Q: The target is phosphohistidine phosphatase from Cytophagales: MKTLYLMRHAKSSWSFDDLSDEQRPLNERGRTDAPRMGQALAERNIKLDLLLASTAVRSLTTAALVAKELEYQHDKIVVRPDIYHADPMTLLRVVRESPDEAQSVLLVGHNPGITELANLLSPSPLSEEMPTAAIVCLHFQVERWAEADTQNAEFYFFDCPRDSN

The starting minibinder is: MSELEKAAKEFIRVARESDDPKEHEKAEEKLVEEAKKDPSKKADALAGLAPALGVLRYGPKNIKELMEKKTEAAINQAEKVLKQ

Co-folded model of the target and the binder:
Amino acid sequence: MKTLYLMRHAKSSWSFDDLSDEQRPLNERGRTDAPRMGQALAERNIKLDLLLASTAVRSLTTAALVAKELEYQHDKIVVRPDIYHADPMTLLRVVRESPDEAQSVLLVGHNPGITELANLLSPSPLSEEMPTAAIVCLHFQVERWAEADTQNAEFYFFDCPRDSN
Amino acid sequence: MSELEKAAKEFIRVARESDDPKEHEKAEEKLVEEAKKDPSKKADALAGLAPALGVLRYGPKNIKELMEKKTEAAINQAEKVLKQ
């Protein structure tokens, strides 16, 4: 059985006119939400074998903040340029290219592609797009990642940041 | 000079001059601590840029050259924010 965590990067800042889209950092909400979601995964006693991020600073920073809570080494985060604003089929290809020794994979990606992939792999599509820092967990009854598809995906859980009001 | 501005200057100096991850982490922690005490947009901007630099420089090892332009852009932006 293979486990996939699909995560939308945490909330980013729009305060930097001189930075490109790939260079935008997380805002205060994102810096709060990402470690909180990492803690939520740690409370589920998960072990993460592979963490994939895009070339965007917001994806990498989200990945690093989650990695810290899971005691996943930051230098083992794998950057895939093809995750950046990828469509859902490109994201699925990236997942299917994962090493077979990895039993669990977290992919930190971008909307709309990350939501569209989650919907393709879920028997009951999400009613709305994934919020920033939201996580969908899927199981695949497969021996190899290359076999993962819509026919063997099983939804396990959805989680997202809660308001701190 | 405020404590926030002192911490930001030291963080930028370390970011440009040091290859020691522990020195960077200490400077980042101090800057983030001072930023929590300050509700200004300047403090929030610095608190956002500092962790981004950490992951760009001391995160994934297999892509340092790919991320170099982003690292330089984040340092330059932190300097701009400090100077207004």
């Amino acid at each position: 059985m293979k486990t996939l965590y699909l995560m939308r990067h945490a909330k980013s800042s729009w305060s930097f006119d001189d930075l490109s889209d790939e260079q935008r950092p997380l805002n205060e909400r994102g810096r709060t939400d990402a470690p909180r979601m990492g803690q939520a995964l740690a409370e589920r006693n998960i072990k993460l074998d592979l963490l994939l991020a895009s070339t965007a600073v917001r994806s990498l920073t989200t990945a690093a903040l989650v990695a810290k809570e899971l005691e996943y080494q930051h230098d083992k985060i794998v950057v895939r340029p093809d995750i950046y604003h990828a469509d859902p089929m490109t994201l699925l290809r990236v997942v299917r290219e994962s090493p077979d020794e990895a039993q669990s994979v977290l992919l930190v990606g971008h909307n709309p592609g990350i939501t569209e992939l989650a919907n393709l792999l879920s028997p009951s599509p999400l009613s709305e797009e994934m919020p920033t820092a939201a996580i969908v967990c899927l199981h695949f009854q497969v021996e190899r990642w290359a076999e993962a598809d819509t026919q063997n995906a099983e939804f396990y859980f959805f989680d997202c940041p809660r308001d701190s009001n | 000079m405020s404590e926030l501005e002192k911490a930001a200057k030291e963080f930028i100096r370390v970011a440009r001059e040091s290859d020691d991850p522990k020195e960077h982490e200490k400077a980042e922690e101090k800057l983030v601590e001072e930023a929590k005490k300050d509700p200004s947009k300047k403090a929030d901007a610095l608190a956002g840029l500092a962790p981004a630099l950490g992951v760009l420089r001391y995160g994934p090892k297999n892509i340092k050259e790919l991320m170099e332009k982003k690292t330089e852009a984040a340092i330059n932006q932190a300097e701009k924010v400090l100077k207004q």

A: All structures and binding effects discussed here are computed predictions, not measurements.

Q: Could A73Y give the binder a tighter hold on the target?

A: No, the predicted hold is looser, so the starting sequence remains the working design. Alanine in helix 4 only grazes target L19 and Q23. Tyrosine settles against Q23, but contacts elsewhere with target V57 and L60 go, as does a salt bridge to target D75. The ring may be too bulky to fit without disturbing them.

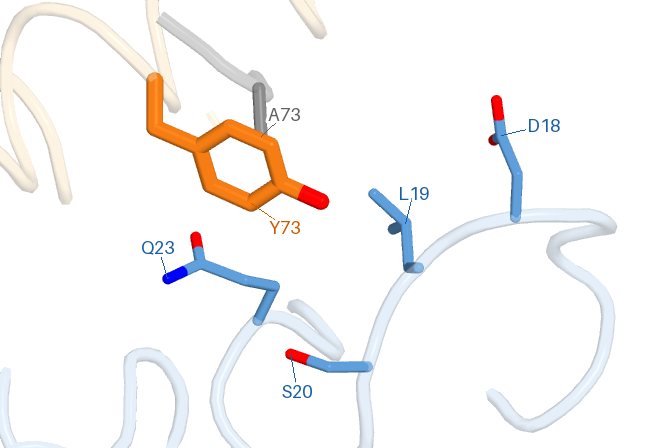
A73Y, with the old side chain gray, the new one orange, and target D18, L19, S20 and Q23 blue. Here and below, any dashes link polar atoms that lie close in one sampled model; the text goes by what most predictions agree on, which may be fewer bonds.

Q: Does A47Y/L49E/K70R reduce the binder's affinity?

A: Yes, predicted affinity falls sharply, and the swaps are dropped. Beforehand, binder A47 skims target R31, L49 rests on target F16, and K70 lies against target E22, Q23 and V57. The variant has no reliable placement. Putting a charge against a phenyl ring could be costly, but no single swap can be blamed.

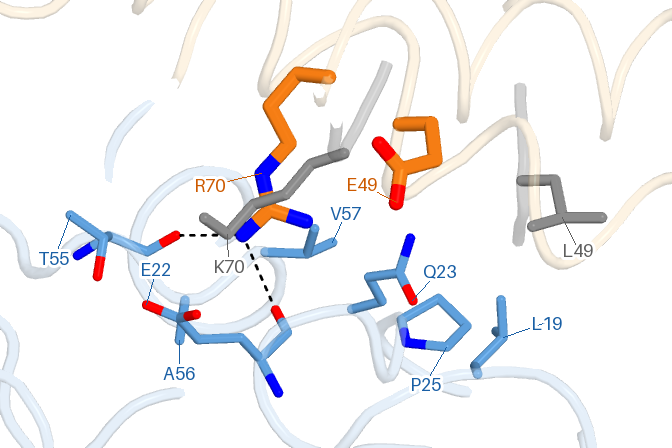
K70R and L49E, with target L19, E22, Q23, P25 and V57.

Q: Is the L66V variant expected to keep, gain or lose binding?

A: It is likely to keep about the same binding, and the working design stays as it is. Leucine in helix 4 touches target T55, while the shorter valine finds no lasting partner. That contact seems dispensable, or is offset by new ones elsewhere with target T61 and V79.

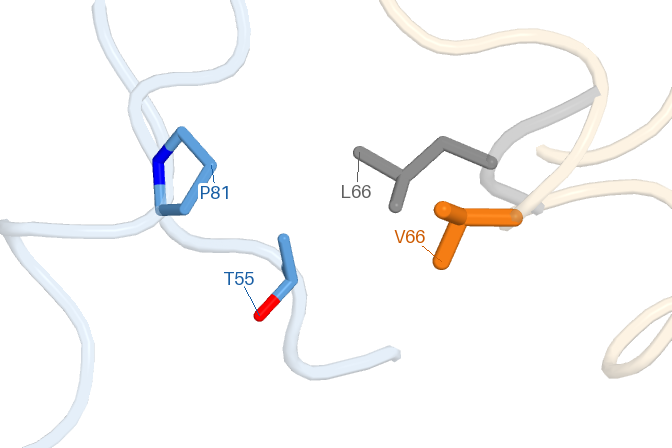
L66V beside target T55 and P81.

Q: Would A45V/P51E/P60V be a gain or a loss for binding?

A: A predicted loss, so it is set aside. In helix 3, V45 keeps alanine's contact with target F16, and E51 engages target R31 more than proline does. In the binder's loop, P60 nestles among target L60, I77 and V79, whereas valine retains only V79. That thinner packing may matter, though this round does not isolate it.

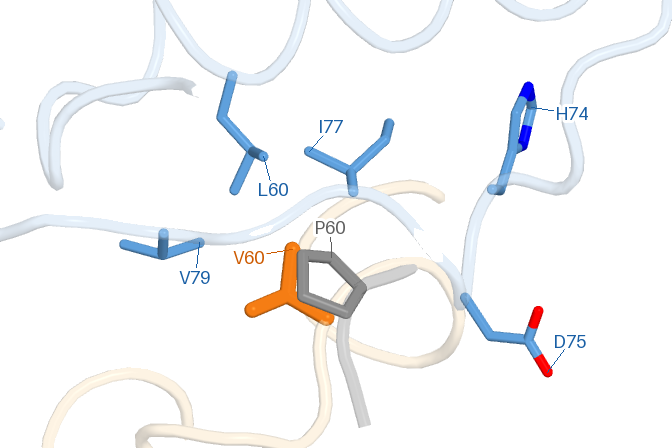
P60V with target L60, I77 and V79.

Q: Hypothetically, would L56R make this binder worse or better?

A: Far worse in the prediction, so leucine stays. From helix 3 it covers target V57, while arginine holds no steady contact, and binder P60 also parts from target L60 and I77. A long, charged side chain probably suits this nonpolar patch poorly.

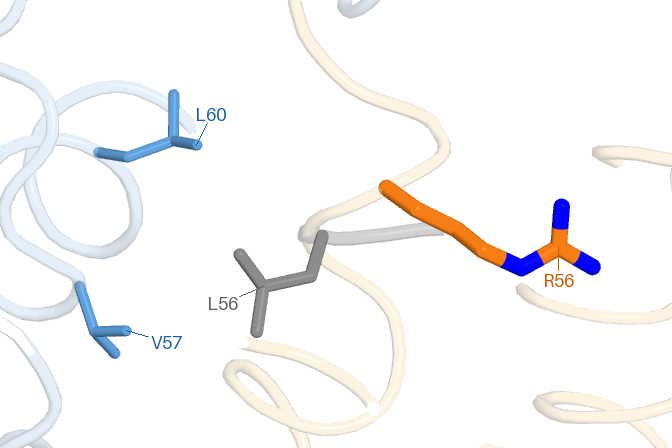
L56R near target V57 and L60.

Q: In the computational model, does N62V tighten or loosen the complex?

A: It loosens the modelled complex greatly and is discarded. Asparagine, near the start of helix 4, only brushes target I77, yet with valine the binder cannot be placed with confidence. So slight a contact does not explain the result.

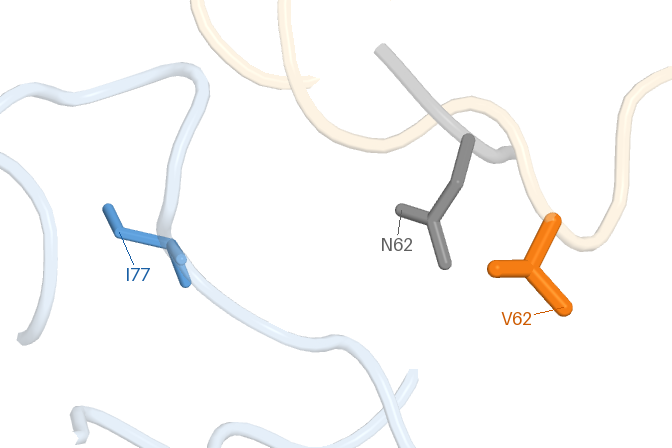
N62V next to target I77.

Q: Could A45L give the binder a tighter hold?

A: Yes, a tighter hold is predicted, and A45L enters the working design. Both side chains meet target F16 from helix 3, but leucine offers the ring more nonpolar surface. The benefit may also come from elsewhere: binder P51 now meets target T61, A73 meets target Q23, and Q77 hydrogen-bonds to target D18.

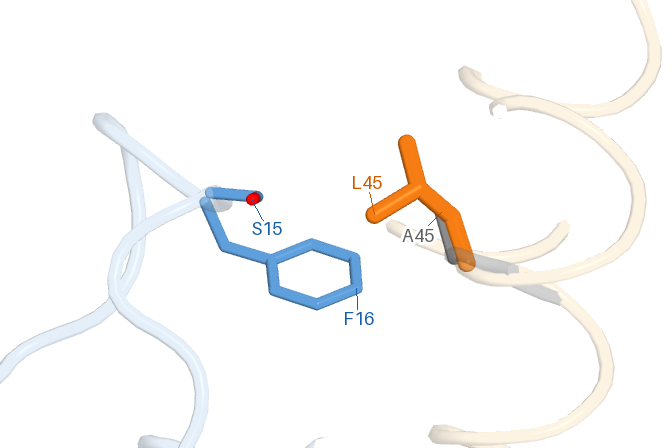
A45L with target S15 and F16.

Q: Does S18K/D44R/A47K reduce affinity for the target?

A: Yes, computed affinity drops steeply, and none of these is kept. Binder position 18, in a loop, has no stable target contact either way. In helix 3, D44R gives up a salt bridge to target R31, while K47 pairs with target E28 but brings positive charge close to R31. The contacts gained elsewhere with A45L vanish too. R31 plausibly prefers an acidic neighbour, though the swaps are not separated.

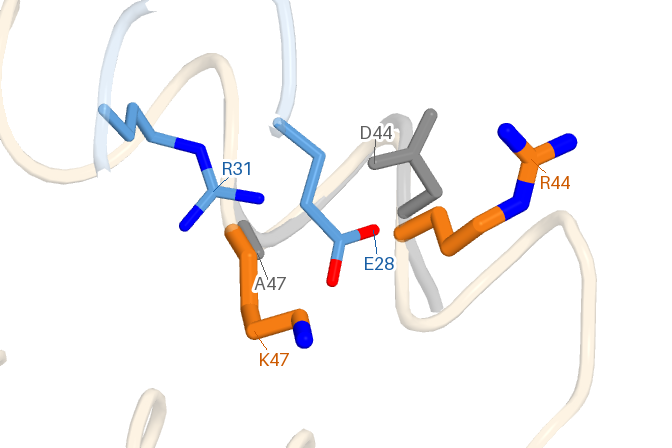
D44R and A47K facing target E28 and R31.

Q: Should I expect I63L to keep, gain or lose binding?

A: It is predicted to gain, and joins A45L in the working design. Isoleucine in helix 4 touches target V79; leucine, branching farther from the backbone, reaches target P81 as well. Binder N62 and M67 also close on V79, with N62 hydrogen-bonding to its backbone. This snugger fit appears to outweigh some lost packing around target E22, Q23 and T55.

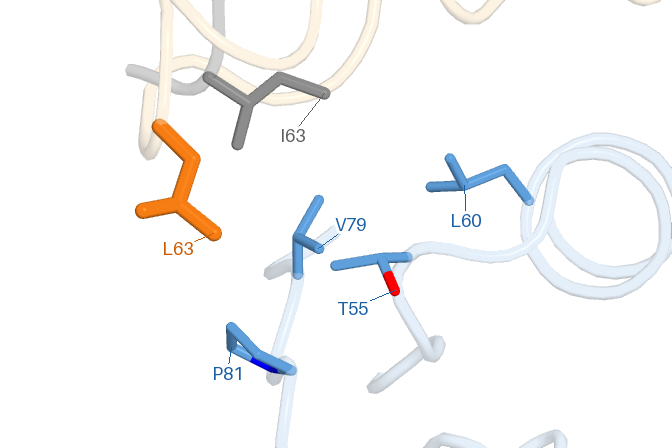
I63L among target T55, L60, V79 and P81.

Q: Would L49H/P51N/N62I be a gain or a loss?

A: A large predicted loss, so the working design stands. Before the swaps, binder L49 meets target F16, P51 meets target T61, and N62 bonds to the backbone of target V79. Afterwards no dependable arrangement emerges. Isoleucine's side chain cannot hydrogen-bond, and the result echoes N62V, but making the other two positions polar could also contribute.

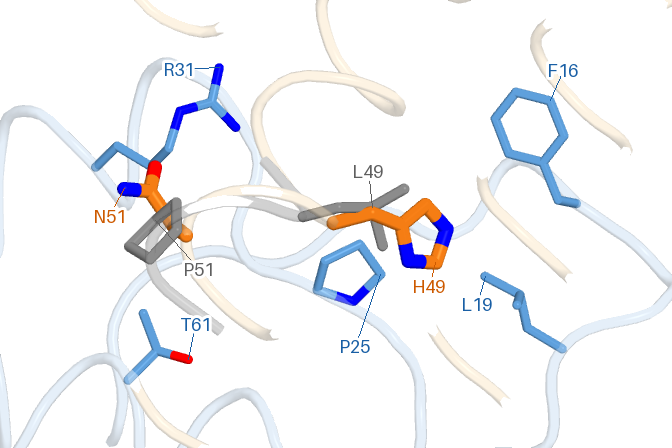
L49H and P51N with target F16, P25, R31 and T61.

Q: Would N62Q alone make the binder worse or better?

A: Much worse, as modelled, and it is not adopted. Glutamine keeps the amide but adds a carbon, and the hydrogen bond and packing with target V79 dwindle to a glancing touch. Binder M67 loses V79 too. In this binding orientation, the longer side chain seems to misplace the amide.

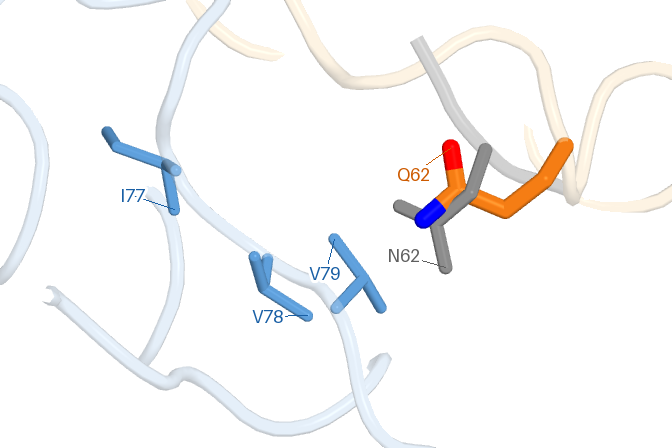
N62Q alongside target I77, V78 and V79.

Q: Does P60L tighten or loosen the modelled complex?

A: It loosens the modelled complex considerably, so proline remains. The binder's loop proline contacts target L60, I77 and V79, but leucine keeps only V79, and binder K70 loses its grip on target T55. Valine shows the same retreat to V79, suggesting that proline's compact, rigid ring matters more than hydrophobicity alone.

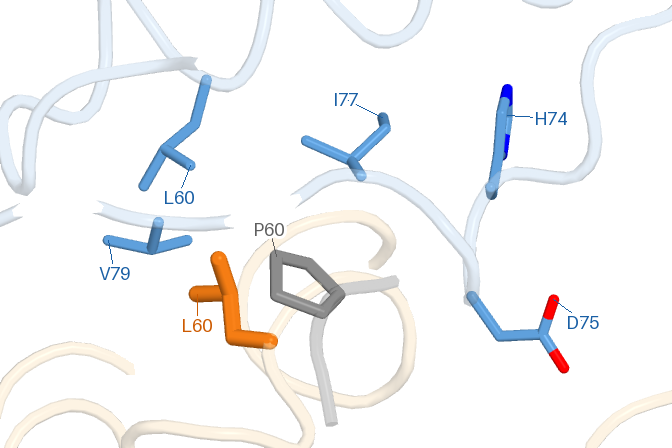
Binder swap P60L with target L60, D75, I77 and V79.

Q: Could P51F/N62Q/K70L give a tighter hold?

A: Yes, the computed hold is tighter, and all three enter the working design. Where proline meets only target T61, F51 spans target R31, T61 and L65. K70L trades a salt bridge to target E22 and a backbone hydrogen bond to target T55 for nonpolar contact with target V57. Q62 bonds to the backbone of target V79, as asparagine does.

The binder also shifts: its D44 gains contacts with target N27 and E28, while its L49 leaves target F16. Since N62Q alone fares badly, the new orientation probably accommodates the longer amide, but neither companion swap can take sole credit.

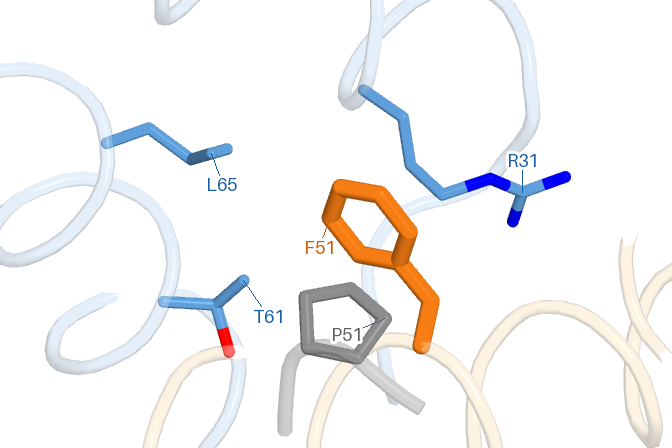
P51F with target R31, T61 and L65.

Q: Does K41P reduce the binder's affinity?

A: No, predicted affinity stays about level, and the swap is not carried forward. Lysine in helix 3 lies along target W14 and F16, whereas proline hardly reaches F16. Binder Q62 loses its hydrogen bond, though a new salt bridge from binder K36 to target E28 may compensate.

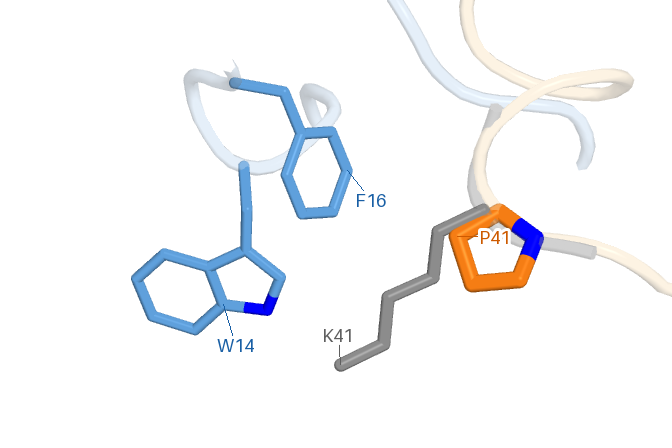
K41P beside target W14 and F16.

Q: Is A47R/L63Q/Q77K expected to keep, gain or lose binding?

A: It is expected to lose a great deal, and is left out. Arginine turns alanine's faint contact with target R31 into a close meeting of like charges. Q63 hydrogen-bonds to the backbone of target V79 but lacks leucine's contact with target L60, and the previously unengaged binder position 77 reaches target Q23. Binder F51 loses R31, and binder Q62 its hydrogen bond. Repulsion and poorer nonpolar packing are both plausible causes.

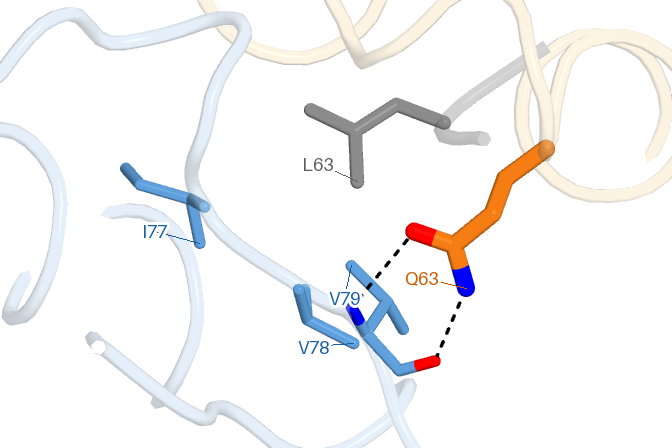
L63Q near target I77, V78 and V79, with the old binder overlaid on the new pose.

Q: Would V55W be a gain or a loss?

A: Neither, by the prediction, so valine is retained. Valine in helix 3 touches target T61 and L65, while tryptophan extends over target A64, L65, K68 and H74. There appears to be room for a large ring, but the wider coverage brings no clear benefit.

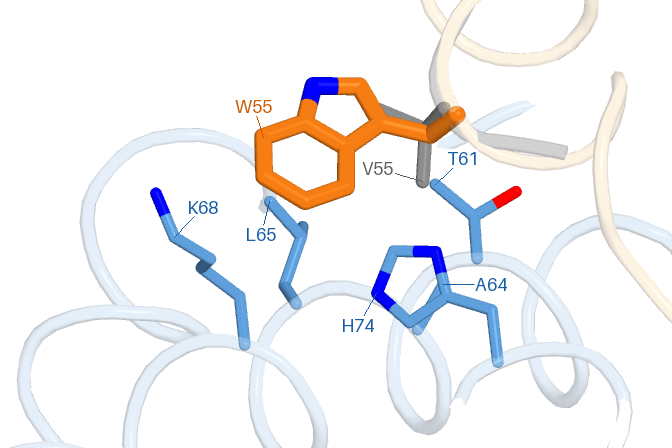
V55W among target T61, A64, L65, K68 and H74.

Q: Hypothetically, would L45A make the binder worse or better?

A: Neither, as computed, and leucine stays. It contacts target F16, L19 and P25, while alanine merely skirts target S13 and P25. Elsewhere, binder Q77 gains a hydrogen bond to target D18, and binder V55 loses its packing. Leucine's earlier advantage seems to depend on the surrounding sequence and orientation.

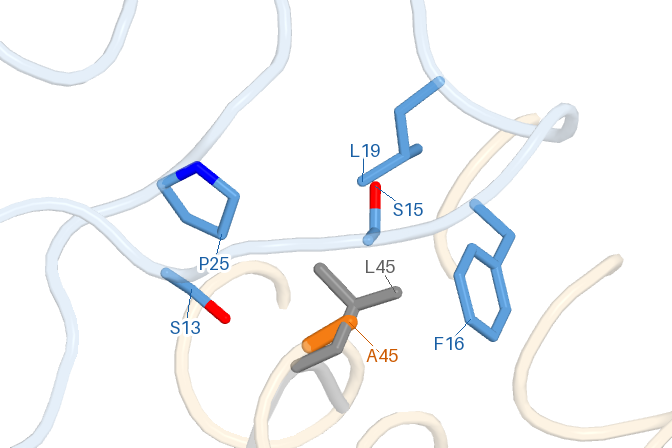
L45A with target S13, F16, L19 and P25.

Q: Which design comes out best overall?

A: The one carrying A45L/P51F/N62Q/I63L/K70L, which has a confidently modelled interface and is predicted to bind far better than the start: MSELEKAAKEFIRVARESDDPKEHEKAEEKLVEEAKKDPSKKADLLAGLAFALGVLRYGPKQLKELMEKLTEAAINQAEKVLKQ

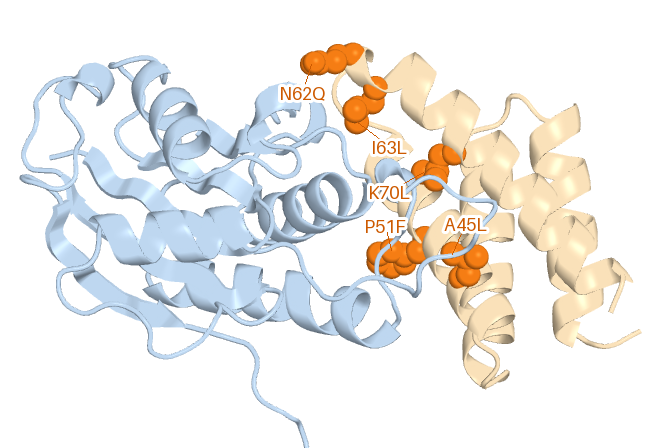
The final complex, with the target pale blue, the binder pale orange, and side chains that differ from the start as orange spheres.

Q: What does this target want from a binder?

A: The predictions favor nonpolar side chains from helices 3 and 4 along the target helix bearing V57, L60, T61 and L65. On the binder, that means phenylalanine at 51, valine or tryptophan at 55, and leucines at 56, 63 and 70, with loop proline 60 beside target D75 and I77. Binder K41, L45 and L49 cover the target loop around F16 and P25, though 41 and 45 each tolerate a smaller residue in the final design.

They also favor a few polar anchors: binder D44 with target R31, binder K80 with target D18, and an amide at binder position 62 reaching the backbone of target V79. That is asparagine in the earlier orientation, and glutamine only alongside F51 and L70.

They disfavor arginine at binder position 56, tyrosine at 73, valine at 62 and leucine in place of proline 60. Less certainly, because those swaps come in groups, they argue against polar residues at 49 and 63, and against positive charge at 44 or 47, next to target R31.